# Shaping a nanobody against a Brevibacillus PilZ domain-containing protein

The target is a PilZ domain-containing protein from Brevibacillus, possibly one domain of it: MDVRYLERIAEDIATRATSIVLNNQTVPIRNISRNGAAVTVRTESVKGITRVSSLRLYDEAGGLIAERQADVPVSEGQRLEFRFNFVIREGVR

The starting nanobody, numbered sequentially along its chain: EVQLVESGGGLVQAGGSLRLSCAASGFTFSSTDFDWYRQAPGKQRVVVASIDSDGSTDYSNSVKGRFTISRDNAKNTVYLQMNSLKPEDTAVYYCAALIKTRRRVSDEYWGQGTQVTVSS

The predicted pose of the binder on its target:
């Protein structure tokens, strides 16, 4: 896949991404940004979470975009960021 | 052409101060959000301070009370005032610009970094 097409795909994902769930708590998204084919989701201040063990990113229709297991300690009131690097593989004949 | 040029790094003794600058060009500065990141040897790049276009700021817990991010829209420059420096603050410091696009998504651009070394 040409890298410029990966960038267009990353832009589409960033546009559709609507909510992020940390552990089992939906956290408001402050900002979504793109660097090439990477998408970064930045949260508002988290409360009641001292360690992120899992995260799920959802689109505007409730579709799961990405799921990741994590082990990230969090200070009370900390804003967090999570970087997603997407790849697409072509089938081989 | 988007350009971000960091300066102001150097060697300083623990307890000392440095002021980093990020000179920006090639985009609308006043509508752009900025972050300062740092990367210590062998570690991942992490955000330490953020400033949005309306002047709101945020800091990592490791630098709160010691570092101050600011912006000067007339000079197209973002600053990081670093006080009470510790050896743990030794890293390459990067300026990042979050340039808004028409699709409500920001494009992220990075400078080349400036080295800060804090000796005990």

None of these binders has been made or tested, so every structure and binding effect is a prediction.

## 1. Positions 58, 106 and 108

In the starting binder, our first template, Asp58 rests against target Arg79. Binder Ser106 pairs its backbone with target Ile32 and Arg34, while binder Glu108 forms salt bridges with target Arg42 and Arg83. With lysine in place of Asp58, alanine in place of Ser106 and serine in place of Glu108, is binding tightened or loosened?

Loosened, the prediction says, and no reliable pose emerges. Removing acids that face arginines is a plausible cause, though no single substitution can be blamed.

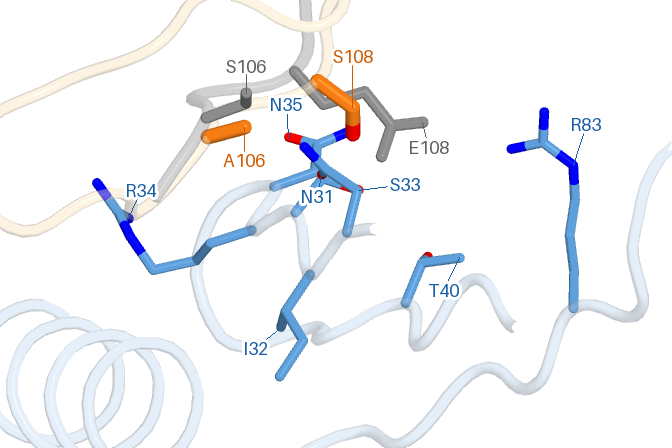
Serine at 108 and alanine at 106 (orange, with the old side chains gray) near target Ser33, Arg34 and Arg83 (blue). Throughout, dashed lines are the polar contacts of just the one model drawn; the description keeps to bonds found in a majority of the models.

## 2. Positions 106, 107 and 108

Between Ser106 and Glu108 in the binder's CDR3 loop, Asp107 forms a salt bridge with target Arg34. Take glutamate in place of Ser106, threonine in place of Asp107 and arginine in place of Glu108. Which word fits the predicted binding, stronger or weaker?

Weaker. The complex is too uncertain to read, but arginine at 108 could repel the target arginines that glutamate attracts.

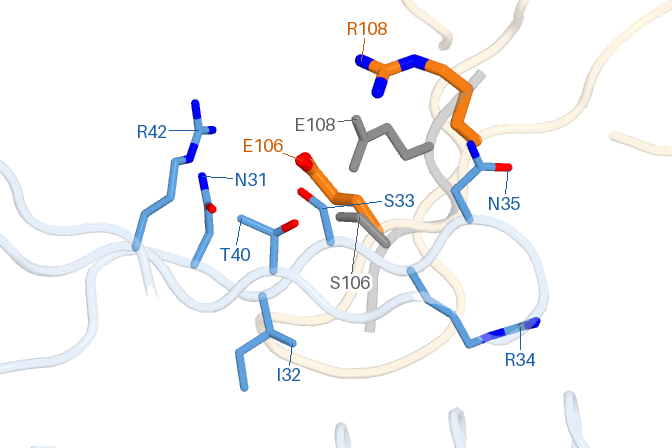
Arginine at 108 and glutamate at 106, with target Ser33, Arg34 and Arg42.

## 3. Positions 58, 106 and 107

Now consider glutamate in place of Asp58, beside target Arg79, and glycine in place of both Ser106 and Asp107, which hold the target strand around Arg34. Can anyone say whether this variant should keep, gain or lose binding?

It is likely to lose binding, and its placement is unclear. Adjacent glycines may make the loop too flexible to pair well, and one also removes an acid.

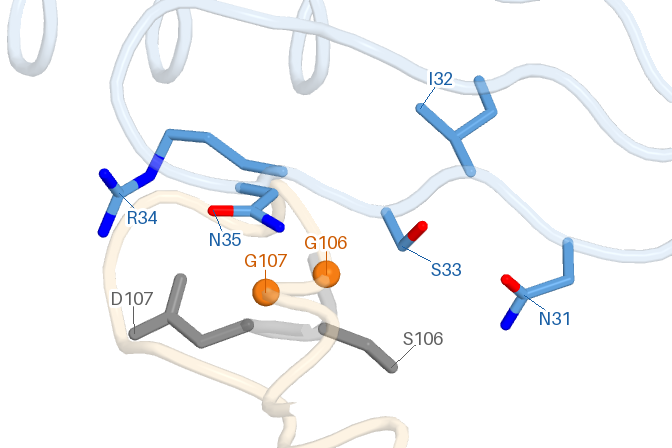
Glycines at 106 and 107, laid onto the template's pose beside target Ile32, Ser33 and Arg34.

## 4. Positions 106 and 107

Stay with the binder's backbone pairing at 106 and its salt bridge from 107 to target Arg34. With phenylalanine in place of Ser106 and glutamine in place of Asp107, does binding tighten or loosen?

It is predicted to loosen, with no trustworthy structure to inspect. The lost charge, the bulky ring or both could be responsible.

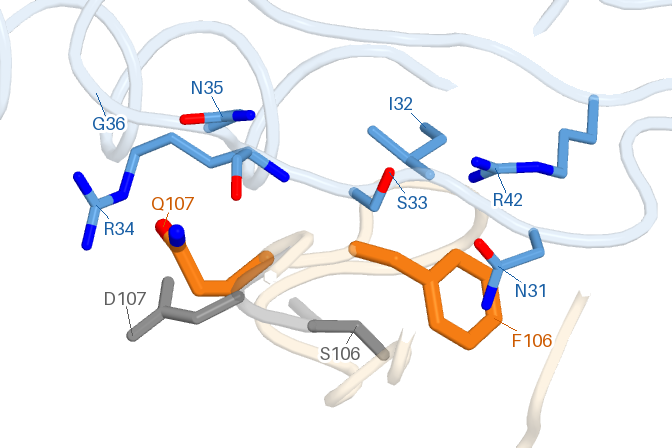
Phenylalanine at 106 and glutamine at 107, overlaid on the template's pose near target Ser33 and Arg34.

## 5. Positions 35 and 58

Binder Asp35, in CDR1, bridges to target Arg42 but lies near the like charge of target Glu81. Binder Asp58, in CDR2, touches target Arg79. Is binding stronger or weaker with serine in place of both aspartates?

Weaker, as computed. No dependable contacts emerge, but shedding two acids probably suits this arginine-rich surface poorly.

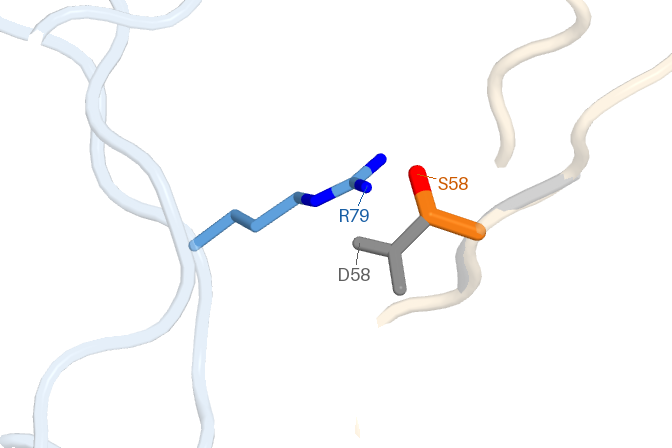
Serine at 58, set on the template's pose beside target Arg79.

## 6. Position 35

Asparagine in place of Asp35 preserves the shape while removing the charge that faces target Arg42 and Glu81. Would you expect binding to be kept, gained or lost?

Kept at about the same predicted level, so the template stays. The pose shifts, Asn35 only grazes target Glu81, and binder Tyr37 loses its hydrogen bonds to target Arg42 and Glu81. New contacts may compensate: binder Asp52 bridges to target Arg42, binder Ser56 hydrogen-bonds to target Arg79, and binder Leu98 meets target Ser33.

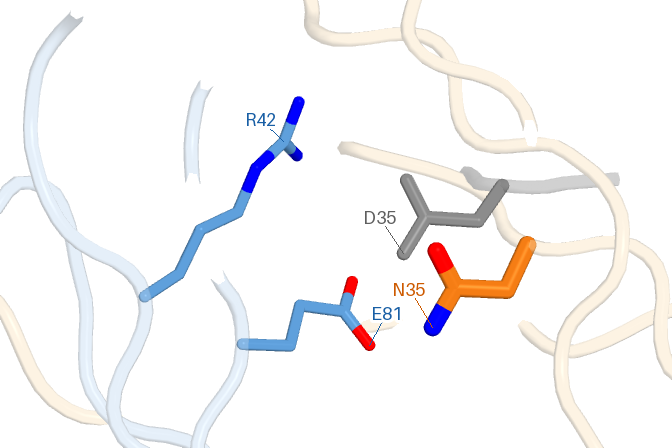
Asparagine at 35, with target Arg42 and Glu81.

## 7. Positions 59 and 98

Binder Tyr59, in CDR2, has no lasting contact, while Leu98, in CDR3, leans on target Arg42. With glutamine in place of Tyr59 and glycine in place of Leu98, is binding tightened or loosened?

Tightened, by the look of the prediction, and this variant becomes the template. The Gln59 backbone hydrogen-bonds to target Gln78, while Gly98 makes no regular contact. In a shifted pose, binder Asp35 gains a salt bridge to target Arg83, binder Tyr37 trades target Arg42 and Glu81 for Arg83, and binder Val47 meets target Leu80. Removing the leucine may let the surfaces settle differently, but neither substitution is tried alone.

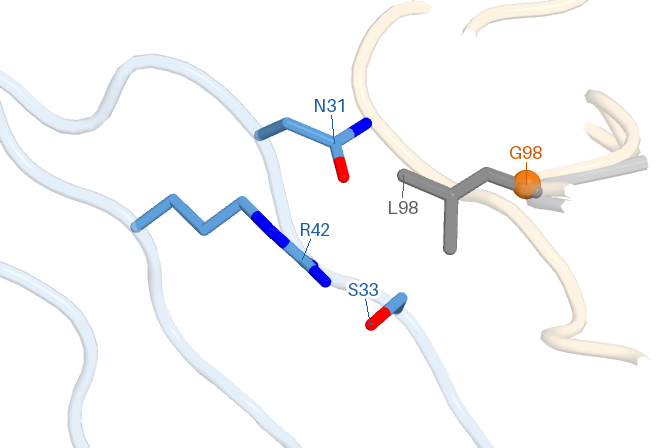
Glycine at 98, with target Asn31, Ser33 and Arg42.

## 8. Position 104

Binder Arg104 hydrogen-bonds to the backbone of target Ile29, and its own backbone bonds to target Asn31 and Ile32. Pick the word for serine in place of Arg104: stronger or weaker?

Far weaker, in the model. Ser104 keeps only the backbone pairing with target Ile32, and binder Asp58 loses a salt bridge to target Arg79. Serine is presumably too short to replace the arginine's hold on the target backbone.

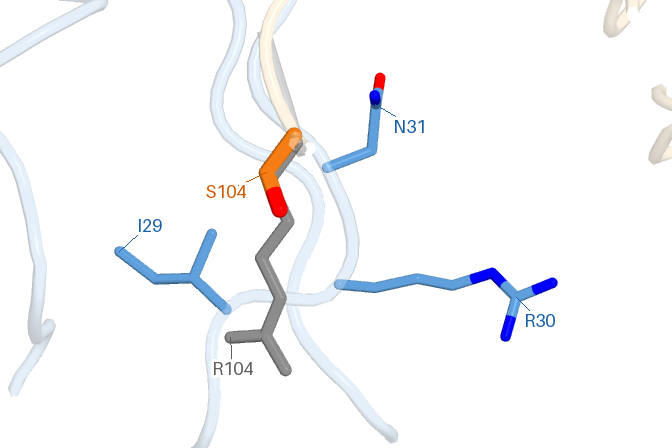
Serine at 104, with target Ile29, Arg30 and Asn31.

## 9. Positions 107 and 108

Binder Asp107 and Glu108 pair with target Arg34 and Arg42, respectively. Who can tell me whether glutamate in place of Asp107, with serine in place of Glu108, should keep, gain or lose binding?

It is expected to lose a great deal, and no convincing pose appears. Since 107 stays acidic, suspicion falls on the charge removed at 108.

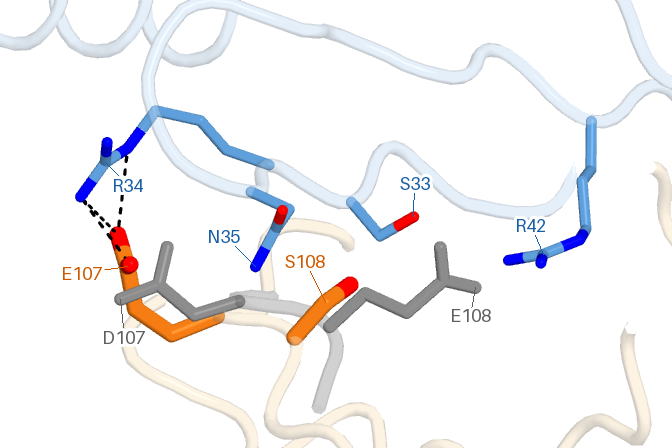
Serine at 108 and glutamate at 107, with target Arg34, Asn35 and Arg42.

## 10. Positions 102, 105 and 108

Binder Arg102 hydrogen-bonds to target Thr15, Val105 touches target Ala14, and Glu108 bridges to target Arg42. With proline in place of Arg102, glutamate in place of Val105 and tyrosine in place of Glu108, does binding tighten or loosen?

It loosens sharply in the prediction, leaving the contacts unresolved. Losing the acid at 108 is again a suspect, as is putting a charge against the target's nonpolar alanine.

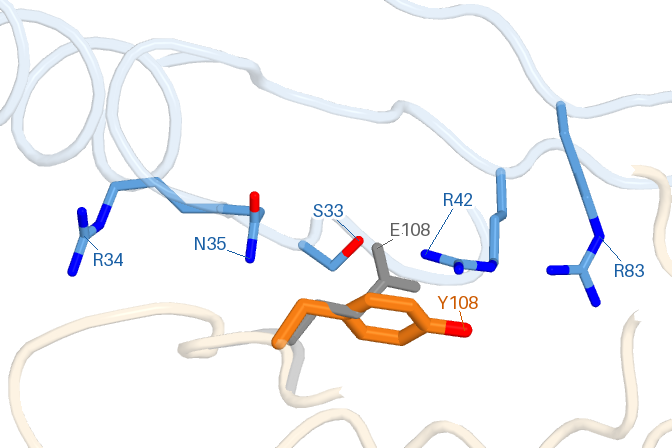
Tyrosine at 108, superimposed on the template's pose near target Arg34, Arg42 and Arg83.

## 11. Position 35

In this template, binder Asp35 bridges to both Arg42 and Arg83 of the target. Is predicted binding stronger or weaker with lysine in place of Asp35?

Much weaker, with no settled pose. Neutral asparagine is tolerated in the earlier template, but a positive charge probably meets outright repulsion from the arginines.

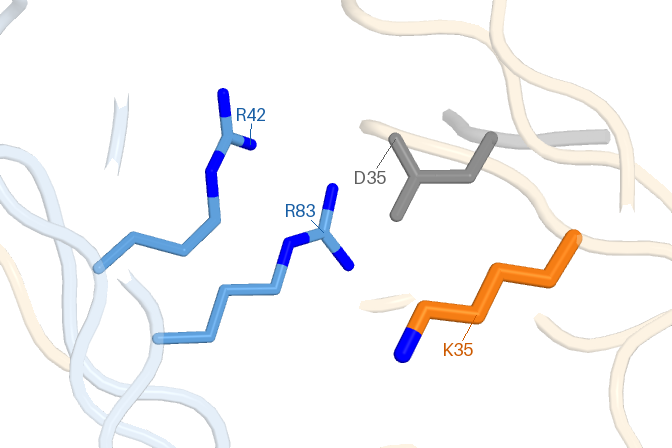
Lysine at 35, with target Arg42 and Arg83.

## 12. Position 106

Binder Ser106 hydrogen-bonds to target Asn31 and pairs its backbone with target Ile32 and Arg34. Should glutamine in place of Ser106 keep, gain or lose binding?

A gain is predicted, and the substitution joins the template. Gln106 preserves the backbone pairing and lies against target Asn31 and Ser33. The longer side chain seems to cover enough surface to outweigh the serine's lost hydrogen bond.

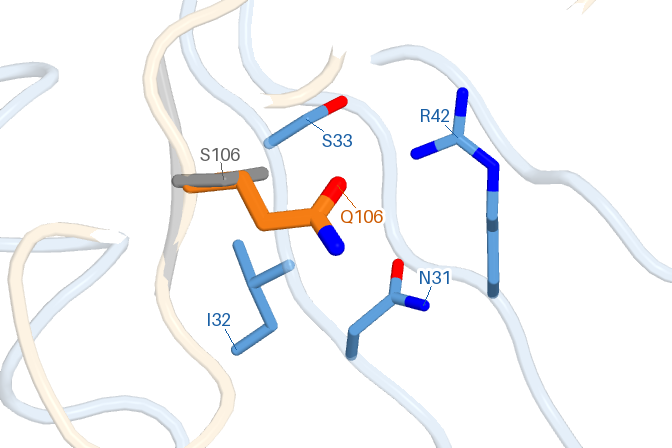
Glutamine at 106, with target Asn31, Ile32 and Ser33.

## 13. Positions 99 and 107

Binder Ile99 has no consistent partner, while Asp107 bridges to target Arg34. With valine in place of Ile99 and glutamate in place of Asp107, is binding tightened or loosened?

Tightened, as modelled, and both are carried forward. Glu107 keeps the salt bridge and also nestles against target Arg34, whereas Val99 finds no steady partner. Glutamate's extra reach is the likelier explanation, although valine could affect the loop's shape.

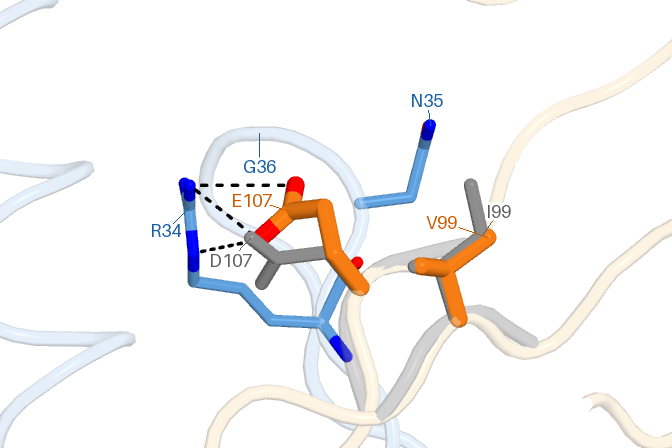
Glutamate at 107 and valine at 99, with target Arg34, Asn35 and Gly36.

## 14. Position 107

Glutamine in place of Glu107 keeps the length but neutralizes the side chain paired with target Arg34. Stronger or weaker?

Weaker, by prediction, so glutamate stays. Gln107 hydrogen-bonds to the side chain and backbone of target Arg34, but these bonds apparently cannot make up for the attraction between opposite charges.

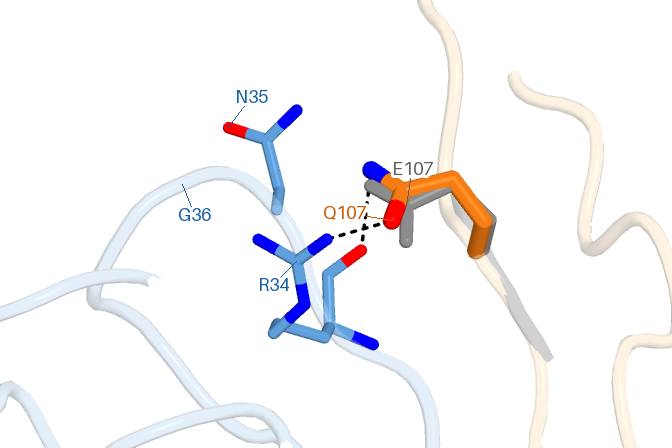
Glutamine at 107, with target Arg34, Asn35 and Gly36.

## 15. Positions 100, 102 and 105

Binder Lys100 has no stable contact, Arg102 now just brushes target Glu11 and Thr15, and Val105 touches target Ala14. Take proline in place of Lys100, lysine in place of Arg102 and tyrosine in place of Val105. Would you expect binding to be kept, gained or lost?

Gained, the prediction says, and all three enter the template. Tyr105 hydrogen-bonds to target Glu11 and lies against that residue and target Ala14, Thr15 and Arg34. Binder Arg103 also reaches target Thr15, although Arg104 loses its pairing with target Ile32 and Glu107 retains only its salt bridge. Pro100 and Lys102 make no lasting contacts, so the broad ring probably contributes most, though it is not tried alone.

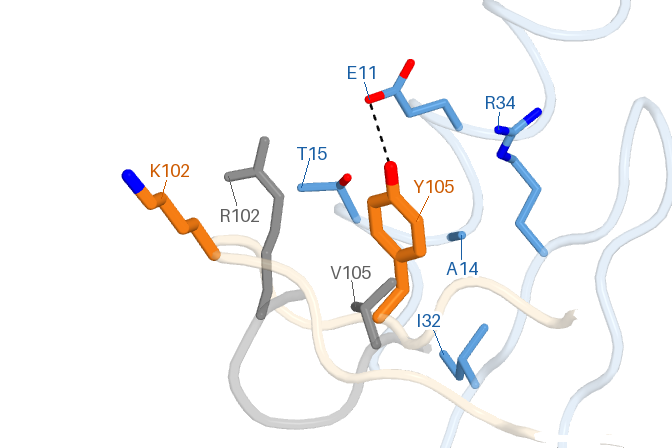
Tyrosine at 105 and lysine at 102, with target Glu11, Ala14, Thr15 and Arg34.

## 16. Position 58

Binder Asp58 sits against target Arg79 and Leu80, forming a salt bridge with the arginine. With lysine in place of Asp58, is binding tightened or loosened?

Greatly loosened, by the look of the model. Lys58 touches target Glu81 instead, and binder Glu108 gains a hydrogen bond to target Ser33. Neither seems to repay turning an attraction to target Arg79 into a repulsion.

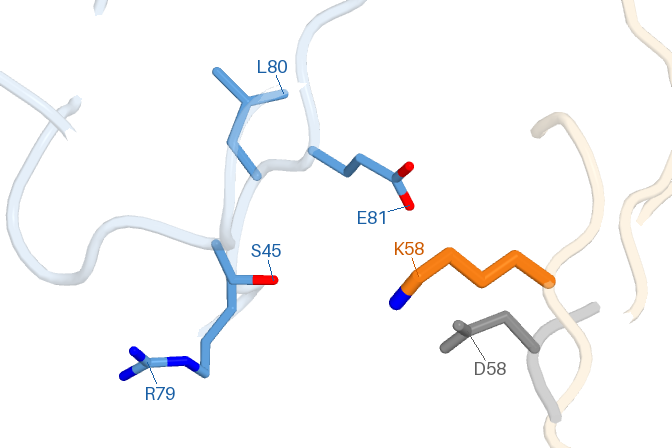
Lysine at 58, with target Arg79, Leu80 and Glu81.

## 17. Positions 106 and 107

Binder Gln106 covers target Asn31 and Ser33, and Glu107 bridges to target Arg34. Serine in place of Gln106 and aspartate in place of Glu107 restore the starting residues. Is computed binding stronger or weaker?

Weaker, so the template stands. The backbone pairing and salt bridge survive, but the side-chain packing at 106 disappears, which supports the idea that glutamine helps by covering the strand.

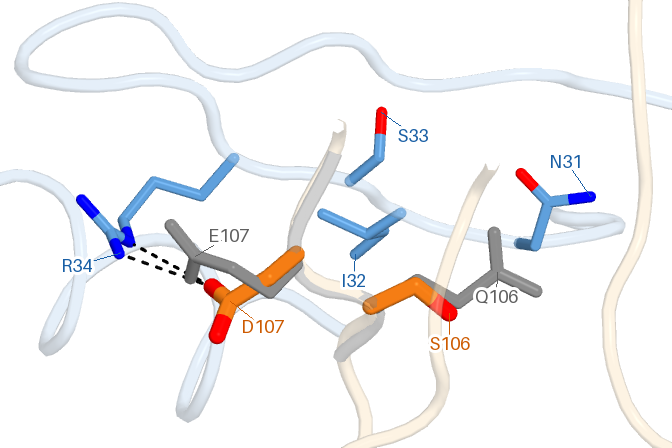
Serine at 106 and aspartate at 107, with target Asn31, Ser33 and Arg34.

## What does this target want from a binder?

The best design is variant 15, which also carries the substitutions of variants 7, 12 and 13 and is predicted to bind far better than the start.

Its sequence: EVQLVESGGGLVQAGGSLRLSCAASGFTFSSTDFDWYRQAPGKQRVVVASIDSDGSTDQSNSVKGRFTISRDNAKNTVYLQMNSLKPEDTAVYYCAAGVPTKRRYQEEYWGQGTQVTVSS

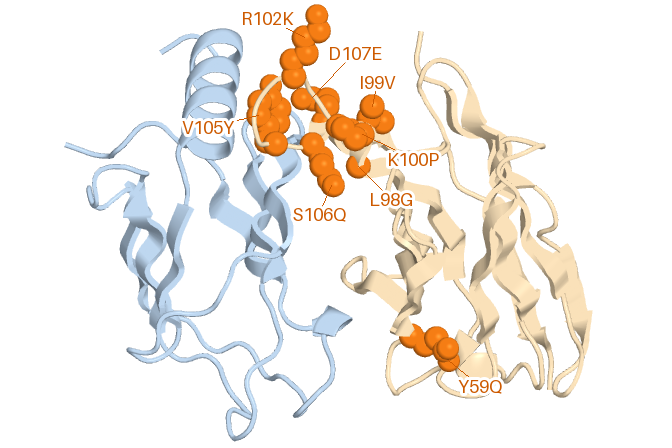
The whole final complex, with the target pale blue, the binder pale orange and the side chains that differ from the start as orange spheres.

The predictions favor acids facing the target's arginines: binder Asp35 against target Arg42 and Arg83, Asp58 against target Arg79, Glu107 against target Arg34, and Glu108 against target Arg42. The case for Glu108 is less direct, since it only ever changes alongside other residues.

They also favor a CDR3 whose backbone pairs with the target strand at Ile32 and Arg34, with glutamine at 106 covering that strand, a long hydrogen-bond donor like arginine at 104, and probably tyrosine at 105 against the target helix. Around these, binder Tyr37, Val47, Gln59 and Asn61 engage the target between Ser75 and Arg83, in a pose that glycine at 98 may permit.

The changes to avoid, on these predictions, are positive charge at binder positions 35 or 58, loss of the acid at 107 or 108, and shortening Arg104 to serine.